Student: The target is an FeS cluster biogenesis domain-containing protein. Its site combines a largely nonpolar helical patch with neighboring strands and loops.

Target sequence: MITITENAKKYLYDIAKKNDKKFVSFGVSGGGCAGFSYKWDYIDEPDRGHTIFHIKDEVSLAVDKVAEMYIMGAEIDYVQEIMGSFLKINNPLTKSSCGCGESFSV

Starting minibinder: DREMIRRTKEYLDEANYLLRESEAAIRKGKGETKFFKQGRMARSAKRKRFILIAARRNLRRLLRRLEN

The two are predicted to dock like this:
């Protein structure tokens, strides 16, 4: 189970609407902190390799199933810090939270 | 709850299955295809395996917490 905070839902809705998209996608790839990086993008047609989480109205989050396994039990939050604002993955089962949230390719 | 334990075990089974598939693809990529794509498929399968190992580790940690 993945938890999405209200802050994260609001941000995901806002950026999807701003870009005229119905789906924000989330994935994991090699590279970045500890050899992994999170990938945020837009997708027009999710497939069976995605799990759909409703956000608001016509907007949903399409999570790649392998990425879902990787962050299962974690929380997706939107945080505003001195160095910037970003989507952060908080996993309470690990002490090291690699918050390598990559910005959208827009 | 008990539903989360069941779902976590199901995902752990899926991760193990996908690992076997990625390992098979890596071995096949080193083998006998005469096409340029062989190298790309082996490299992609290696990246997938790498991510799946980490995903399986997370699922095992979660399952231990839920069963405690």
């Amino acid at each position: 189970m993945i938890t999405i905070t209200e802050n994260a839902k609001k941000y995901l809705y806002d950026i999807a609407k701003k870009n005229d998209k119905k789906f924000v996608s989330f994935g994991v790839s090699g590279g970045g902190c500890a050899g992994f990086s999170y990938k945020w993008d837009y997708i027009d047609e999710p497939d069976r390799g995605h799990t759909i989480f409703h956000i608001k109205d016509e907007v949903s989050l399409a999570v790649d199933k392998v990425a879902e396994m990787y962050i299962m039990g974690a929380e997706i939050d939107y945080v505003q810090e001195i160095m910037g604002s970003f989507l952060k993955i908080n996993n309470p089962l690990t002490k090291s939270s690699c918050g390598c949230g990559e910005s959208f390719s827009v | 709850d008990r539903e989360m334990i069941r779902r976590t075990k199901e995902y752990l089974d899926e991760a193990n299955y996908l690992l076997r598939e990625s390992e098979a693809a890596i071995r096949k990529g080193k083998g006998e295809t005469k096409f340029f794509k062989q190298g790309r498929m082996a490299r992609s399968a290696k990246r997938k395996r790498f991510i799946l190992i980490a995903a399986r580790r997370n699922l095992r940690r979660l399952l231990r917490r839920l069963e405690n």

Tutor: Every structure and outcome we discuss is a model's prediction, untested by experiment.

Student: Does changing binder alanine 54 to proline and asparagine 58 to histidine give better affinity?

Tutor: No, far poorer predicted affinity. In the binder's second helix, Ala54 touches target Phe36 and Tyr70, while Asn58 hydrogen-bonds to target Asn91 and the backbone of Met69, Tyr70 and Met72. The variant cannot be placed reliably. Proline may disrupt the helix, but either replacement could be responsible.

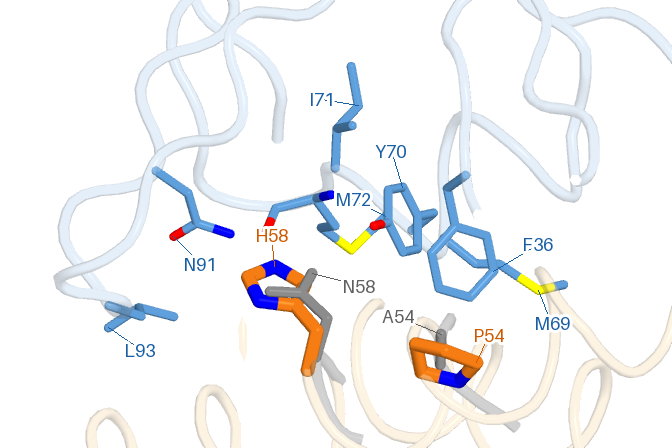
Pro54 and His58 overlaid on the earlier pose near target Phe36 and Tyr70, with old side chains gray, new ones orange and target residues blue. Throughout, dashed lines are the polar contacts of just the one model drawn; the description keeps to bonds found in a majority of the models.

Student: Is the target bound less tightly after alanine 55 to serine?

Tutor: Yes, less tightly in the model. Ser55 keeps alanine's contacts with target Met69 and Tyr70 and adds a hydrogen bond to Val66's backbone. Burying a hydroxyl may cost more than that bond repays.

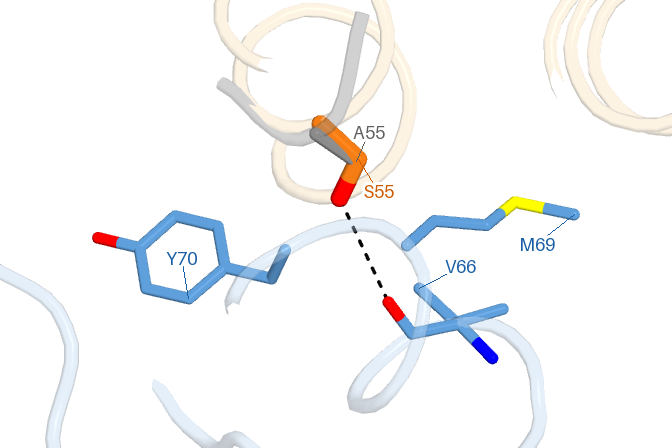
Alanine 55 to serine, beside target Val66, Met69 and Tyr70.

Student: Does leucine 62 to serine undermine what the binder does well?

Tutor: Yes, predicted binding suffers badly. Leu62, late in the second helix, rests against target Met72, Gly73 and Leu93. Small, polar serine probably cannot cover that greasy patch, and no dependable pose emerges.

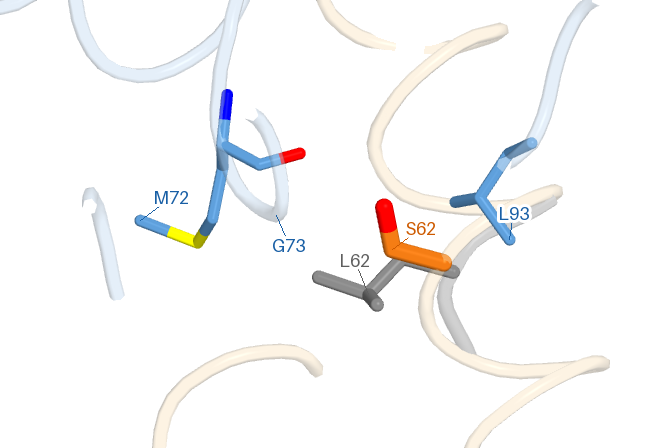
Leucine 62 to serine, overlaid on the earlier pose near target Met72, Gly73 and Leu93.

Student: Does alanine 54 to serine improve complementarity?

Tutor: No, modelled binding worsens. Ser54 still touches target Tyr70 but loses Phe36, suggesting that these aromatic rings prefer a nonpolar neighbor.

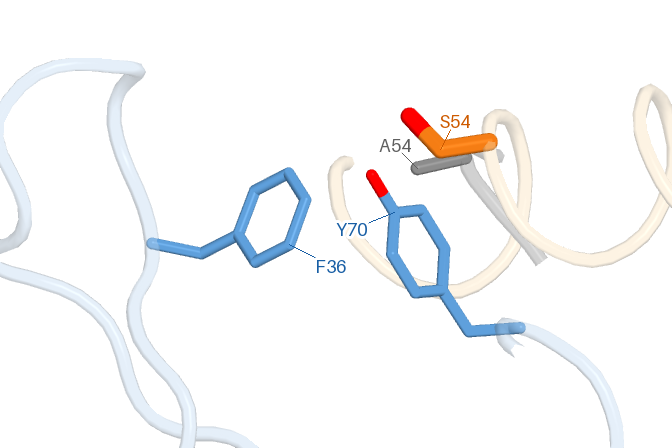
Alanine 54 to serine, beside target Phe36 and Tyr70.

Student: Is asparagine 58 to histidine alone worth synthesizing for tighter binding?

Tutor: No, it is predicted to bind far worse, with no trustworthy placement even without the proline. The ring probably cannot reproduce the compact amide's hydrogen bonds to the target backbone.

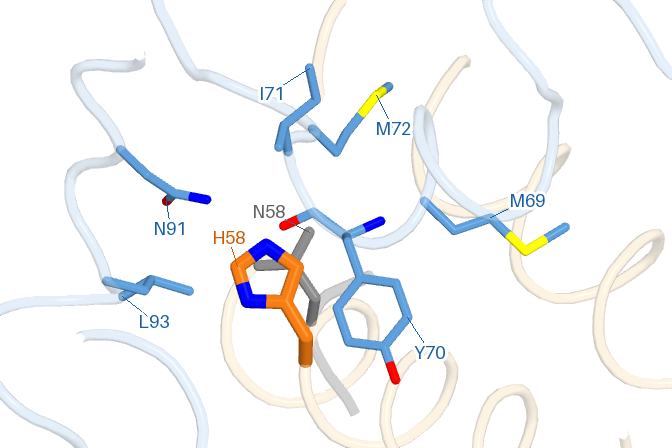
Asparagine 58 to histidine, near target Met69, Tyr70, Met72 and Asn91.

Student: What would you anticipate from phenylalanine 50 to valine?

Tutor: Essentially no change in predicted binding. This second-helix position loses target Gly35 but still reaches Phe36, so the binder's ring seems dispensable.

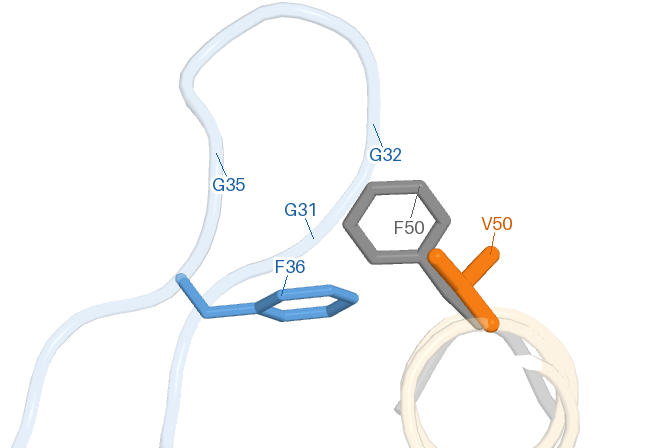
Phenylalanine 50 to valine, beside target Gly35 and Phe36.

Student: Does alanine 55 to phenylalanine give better affinity?

Tutor: No, computed affinity is far poorer, and the pose is uncertain. Alanine's methyl already meets target Met69 and Tyr70, probably leaving no room for a ring. The starting sequence remains the best design so far.

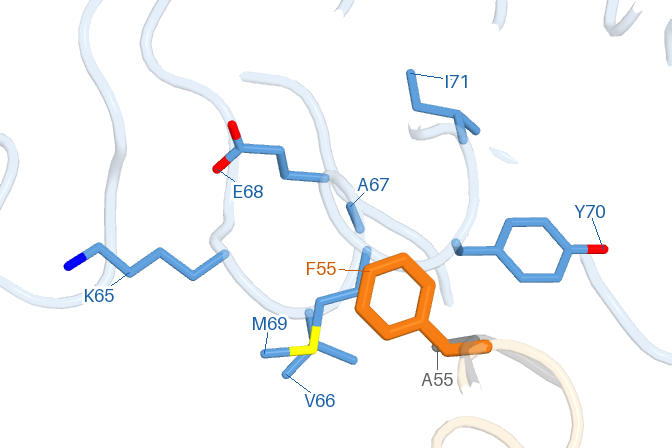
Alanine 55 to phenylalanine, overlaid on the earlier pose near target Val66, Met69 and Tyr70.

Student: Is the target held less tightly after lysine 48 to leucine?

Tutor: No, more tightly, the model predicts. Lys48, in the second helix, has no steady partner, whereas leucine meets target Val66, a plausible hydrophobic match. Binder Met41 and Arg43 also gain contacts with the target strand around Val28, though binder Leu52 lets go of Val66. This replacement carries forward.

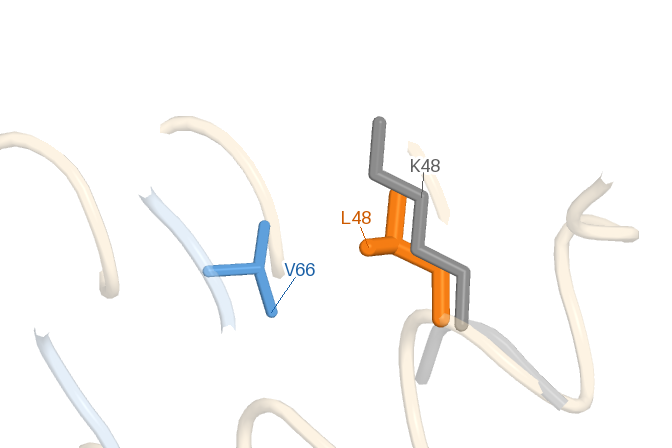
Lysine 48 to leucine, beside target Val66.

Student: Does asparagine 58 to arginine undermine the best design so far?

Tutor: Yes, predicted binding weakens. Arginine keeps the hydrogen bond to target Tyr70's backbone and adds one to Thr94, but loses those to Met69, Met72 and Asn91. It seems too long for the original network.

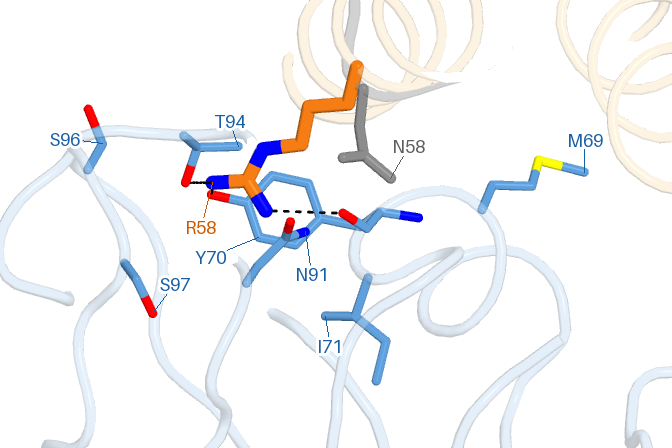
Asparagine 58 to arginine, near target Tyr70, Asn91 and Thr94.

Student: Do methionine 4 to arginine and alanine 55 to valine improve the fit?

Tutor: No, modelled binding worsens greatly. Arg4, in the first helix, still touches target Met1, and Val55 still touches Met69 and Tyr70. However, binder Asn58 loses its bond to Met69's backbone. Branched valine may wedge the helices apart, though its effect is not isolated.

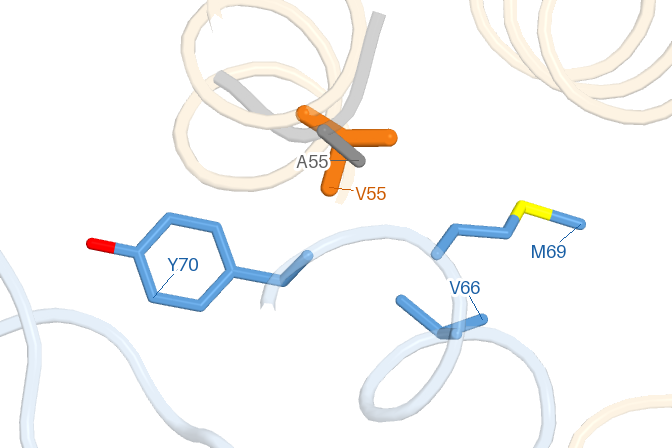
Alanine 55 to valine, beside target Val66, Met69 and Tyr70.

Student: Is phenylalanine 50 to tryptophan with isoleucine 51 to leucine worth making?

Tutor: No, it is expected to bind far worse. Both original residues touch target Phe36, and Ile51 also meets Val66. The variant has no reliable pose, so contacts cannot show which new shape fits poorly.

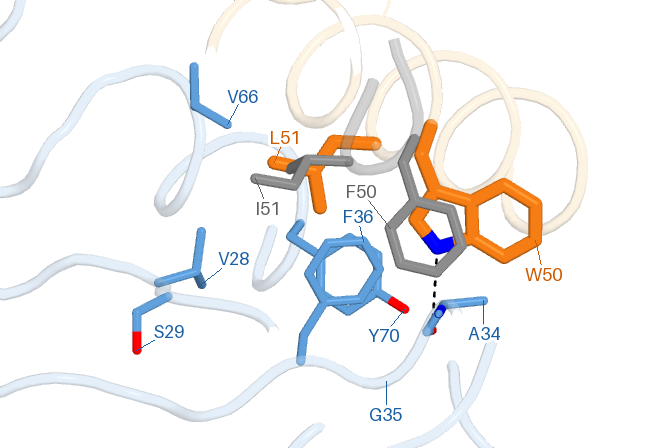
Trp50 and Leu51 replacing Phe50 and Ile51, near target Val28, Phe36 and Val66.

Student: What would you expect from asparagine 58 to lysine?

Tutor: A large predicted decline. Lysine leans on target Tyr70 but makes none of asparagine's hydrogen bonds, probably leaving its charge poorly compensated.

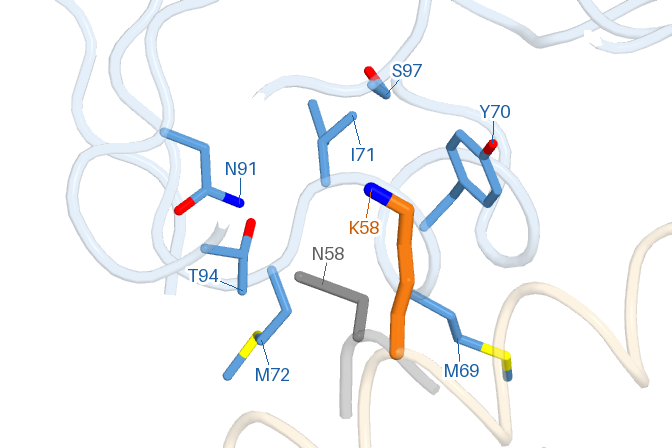
Asparagine 58 to lysine, near target Met69, Tyr70 and Asn91.

Student: Does arginine 40 to asparagine give better affinity?

Tutor: Yes, better predicted affinity. In a binder loop, Arg40 merely rests against target His50. Asn40 hydrogen-bonds to target Ser25 and His50, also bonds His50 through its own backbone, and touches Ile43. The shorter side chain apparently lets the loop settle closer. It is kept alongside Leu48.

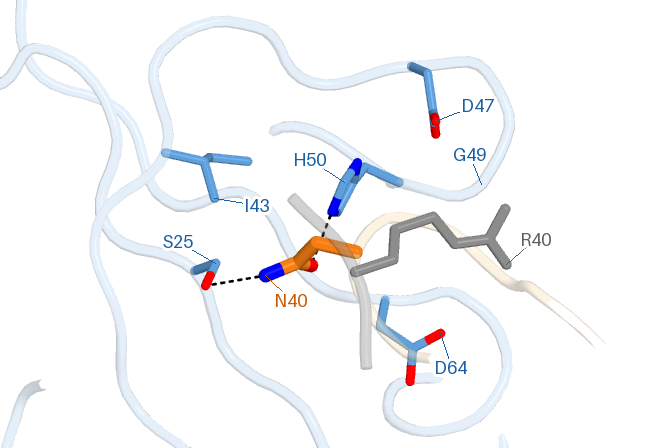
Arginine 40 to asparagine, near target Ser25, Ile43 and His50.

Student: Is binding looser after glycine 39 to histidine?

Tutor: Yes, looser in the model. Gly39 only grazes target Asp47, Gly49 and His50. Histidine settles against Gly49, but binder Asn40 loses its bond to target Ser25, and binder Gln38 leaves Val66. The loop may need glycine's flexibility.

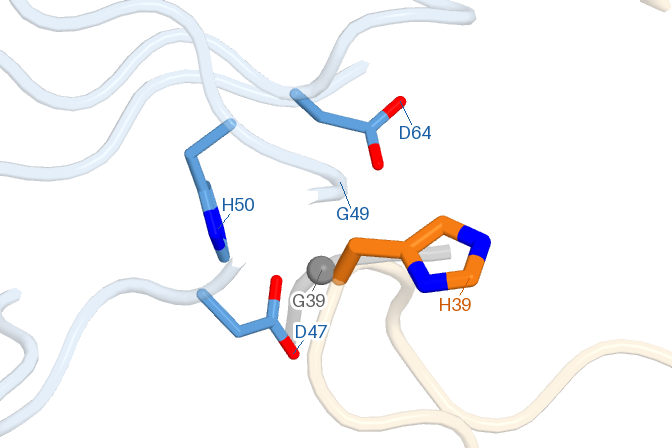
Glycine 39 to histidine, near target Asp47, Gly49 and His50.

Student: Do tyrosine 11 to glutamate and alanine 54 to leucine undermine the design?

Tutor: Yes, severely, by prediction. Tyr11, in the first helix, hydrogen-bonds to target Thr51 and Glu68. Glutamate loses both bonds and puts a negative charge near Glu68, whose salt bridge with binder Arg7 disappears. Leu54 retains target Phe36 and Tyr70. Repulsion, leucine's bulk or both could be responsible.

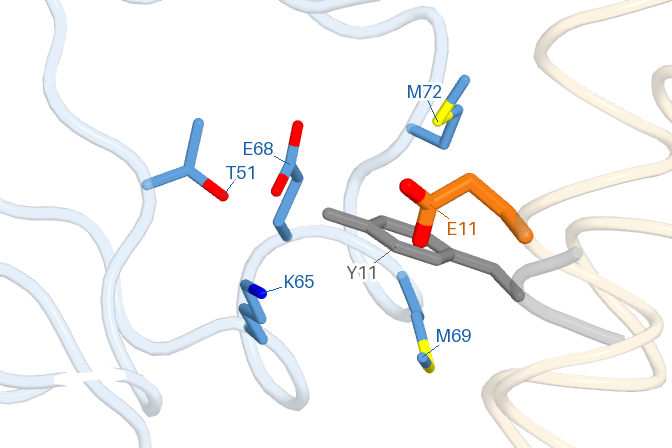
Tyrosine 11 to glutamate, near target Thr51, Glu68 and Met72.

Student: Do tyrosine 11 to glutamine and arginine 47 to glutamate improve complementarity?

Tutor: Yes, predicted binding improves. Neutral Gln11 gives up tyrosine's hydrogen bonds but stays against target Met69 and Met72. In the second helix, Arg47 only skims target Gly30 to Gly32, whereas Glu47 contacts Ser29 and hydrogen-bonds to Gly30's backbone. Neither replacement can be credited alone, and both are kept.

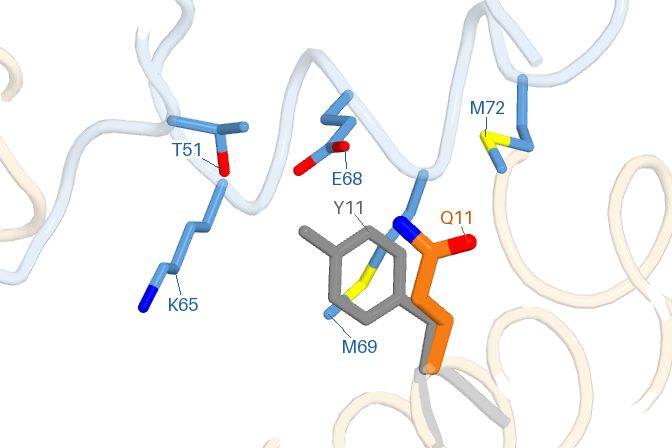
Tyrosine 11 to glutamine, near target Glu68, Met69 and Met72.

Student: Which variant is best overall?

Tutor: The one combining Gln11, Asn40, Glu47 and Leu48, predicted to bind far better than the start: DREMIRRTKEQLDEANYLLRESEAAIRKGKGETKFFKQGNMARSAKELRFILIAARRNLRRLLRRLEN

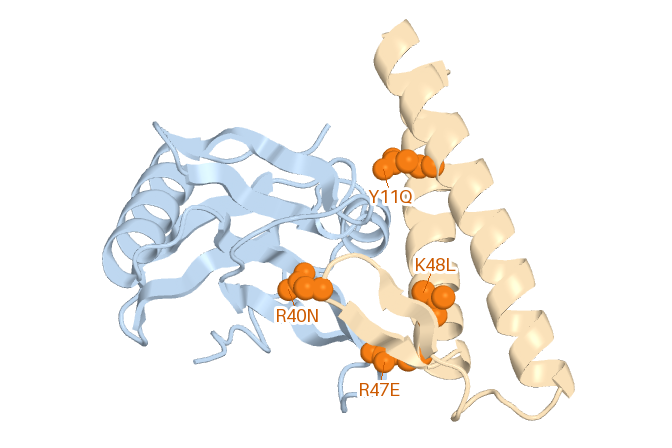
The final complex, with the target pale blue, the binder pale orange and the replaced side chains as orange spheres.

Student: What does this target want from a binder?

Tutor: The predictions favor a helix with Asn58 bonding to the target backbone, small nonpolar Ala54 and Ala55 against target Tyr70, and hydrophobic Leu48, Ile51 and Leu62 covering target Val66, Phe36 and Met72. Binder position 50 accepts phenylalanine or valine. They also favor Gly39 and Asn40 in the loop facing target His50, and Gln11 together with Glu47.

They disfavor histidine or long basic residues at binder position 58, serine at 54, 55 or 62, and extra bulk at 39 or 55. A negative charge facing target Glu68 is probably best avoided too.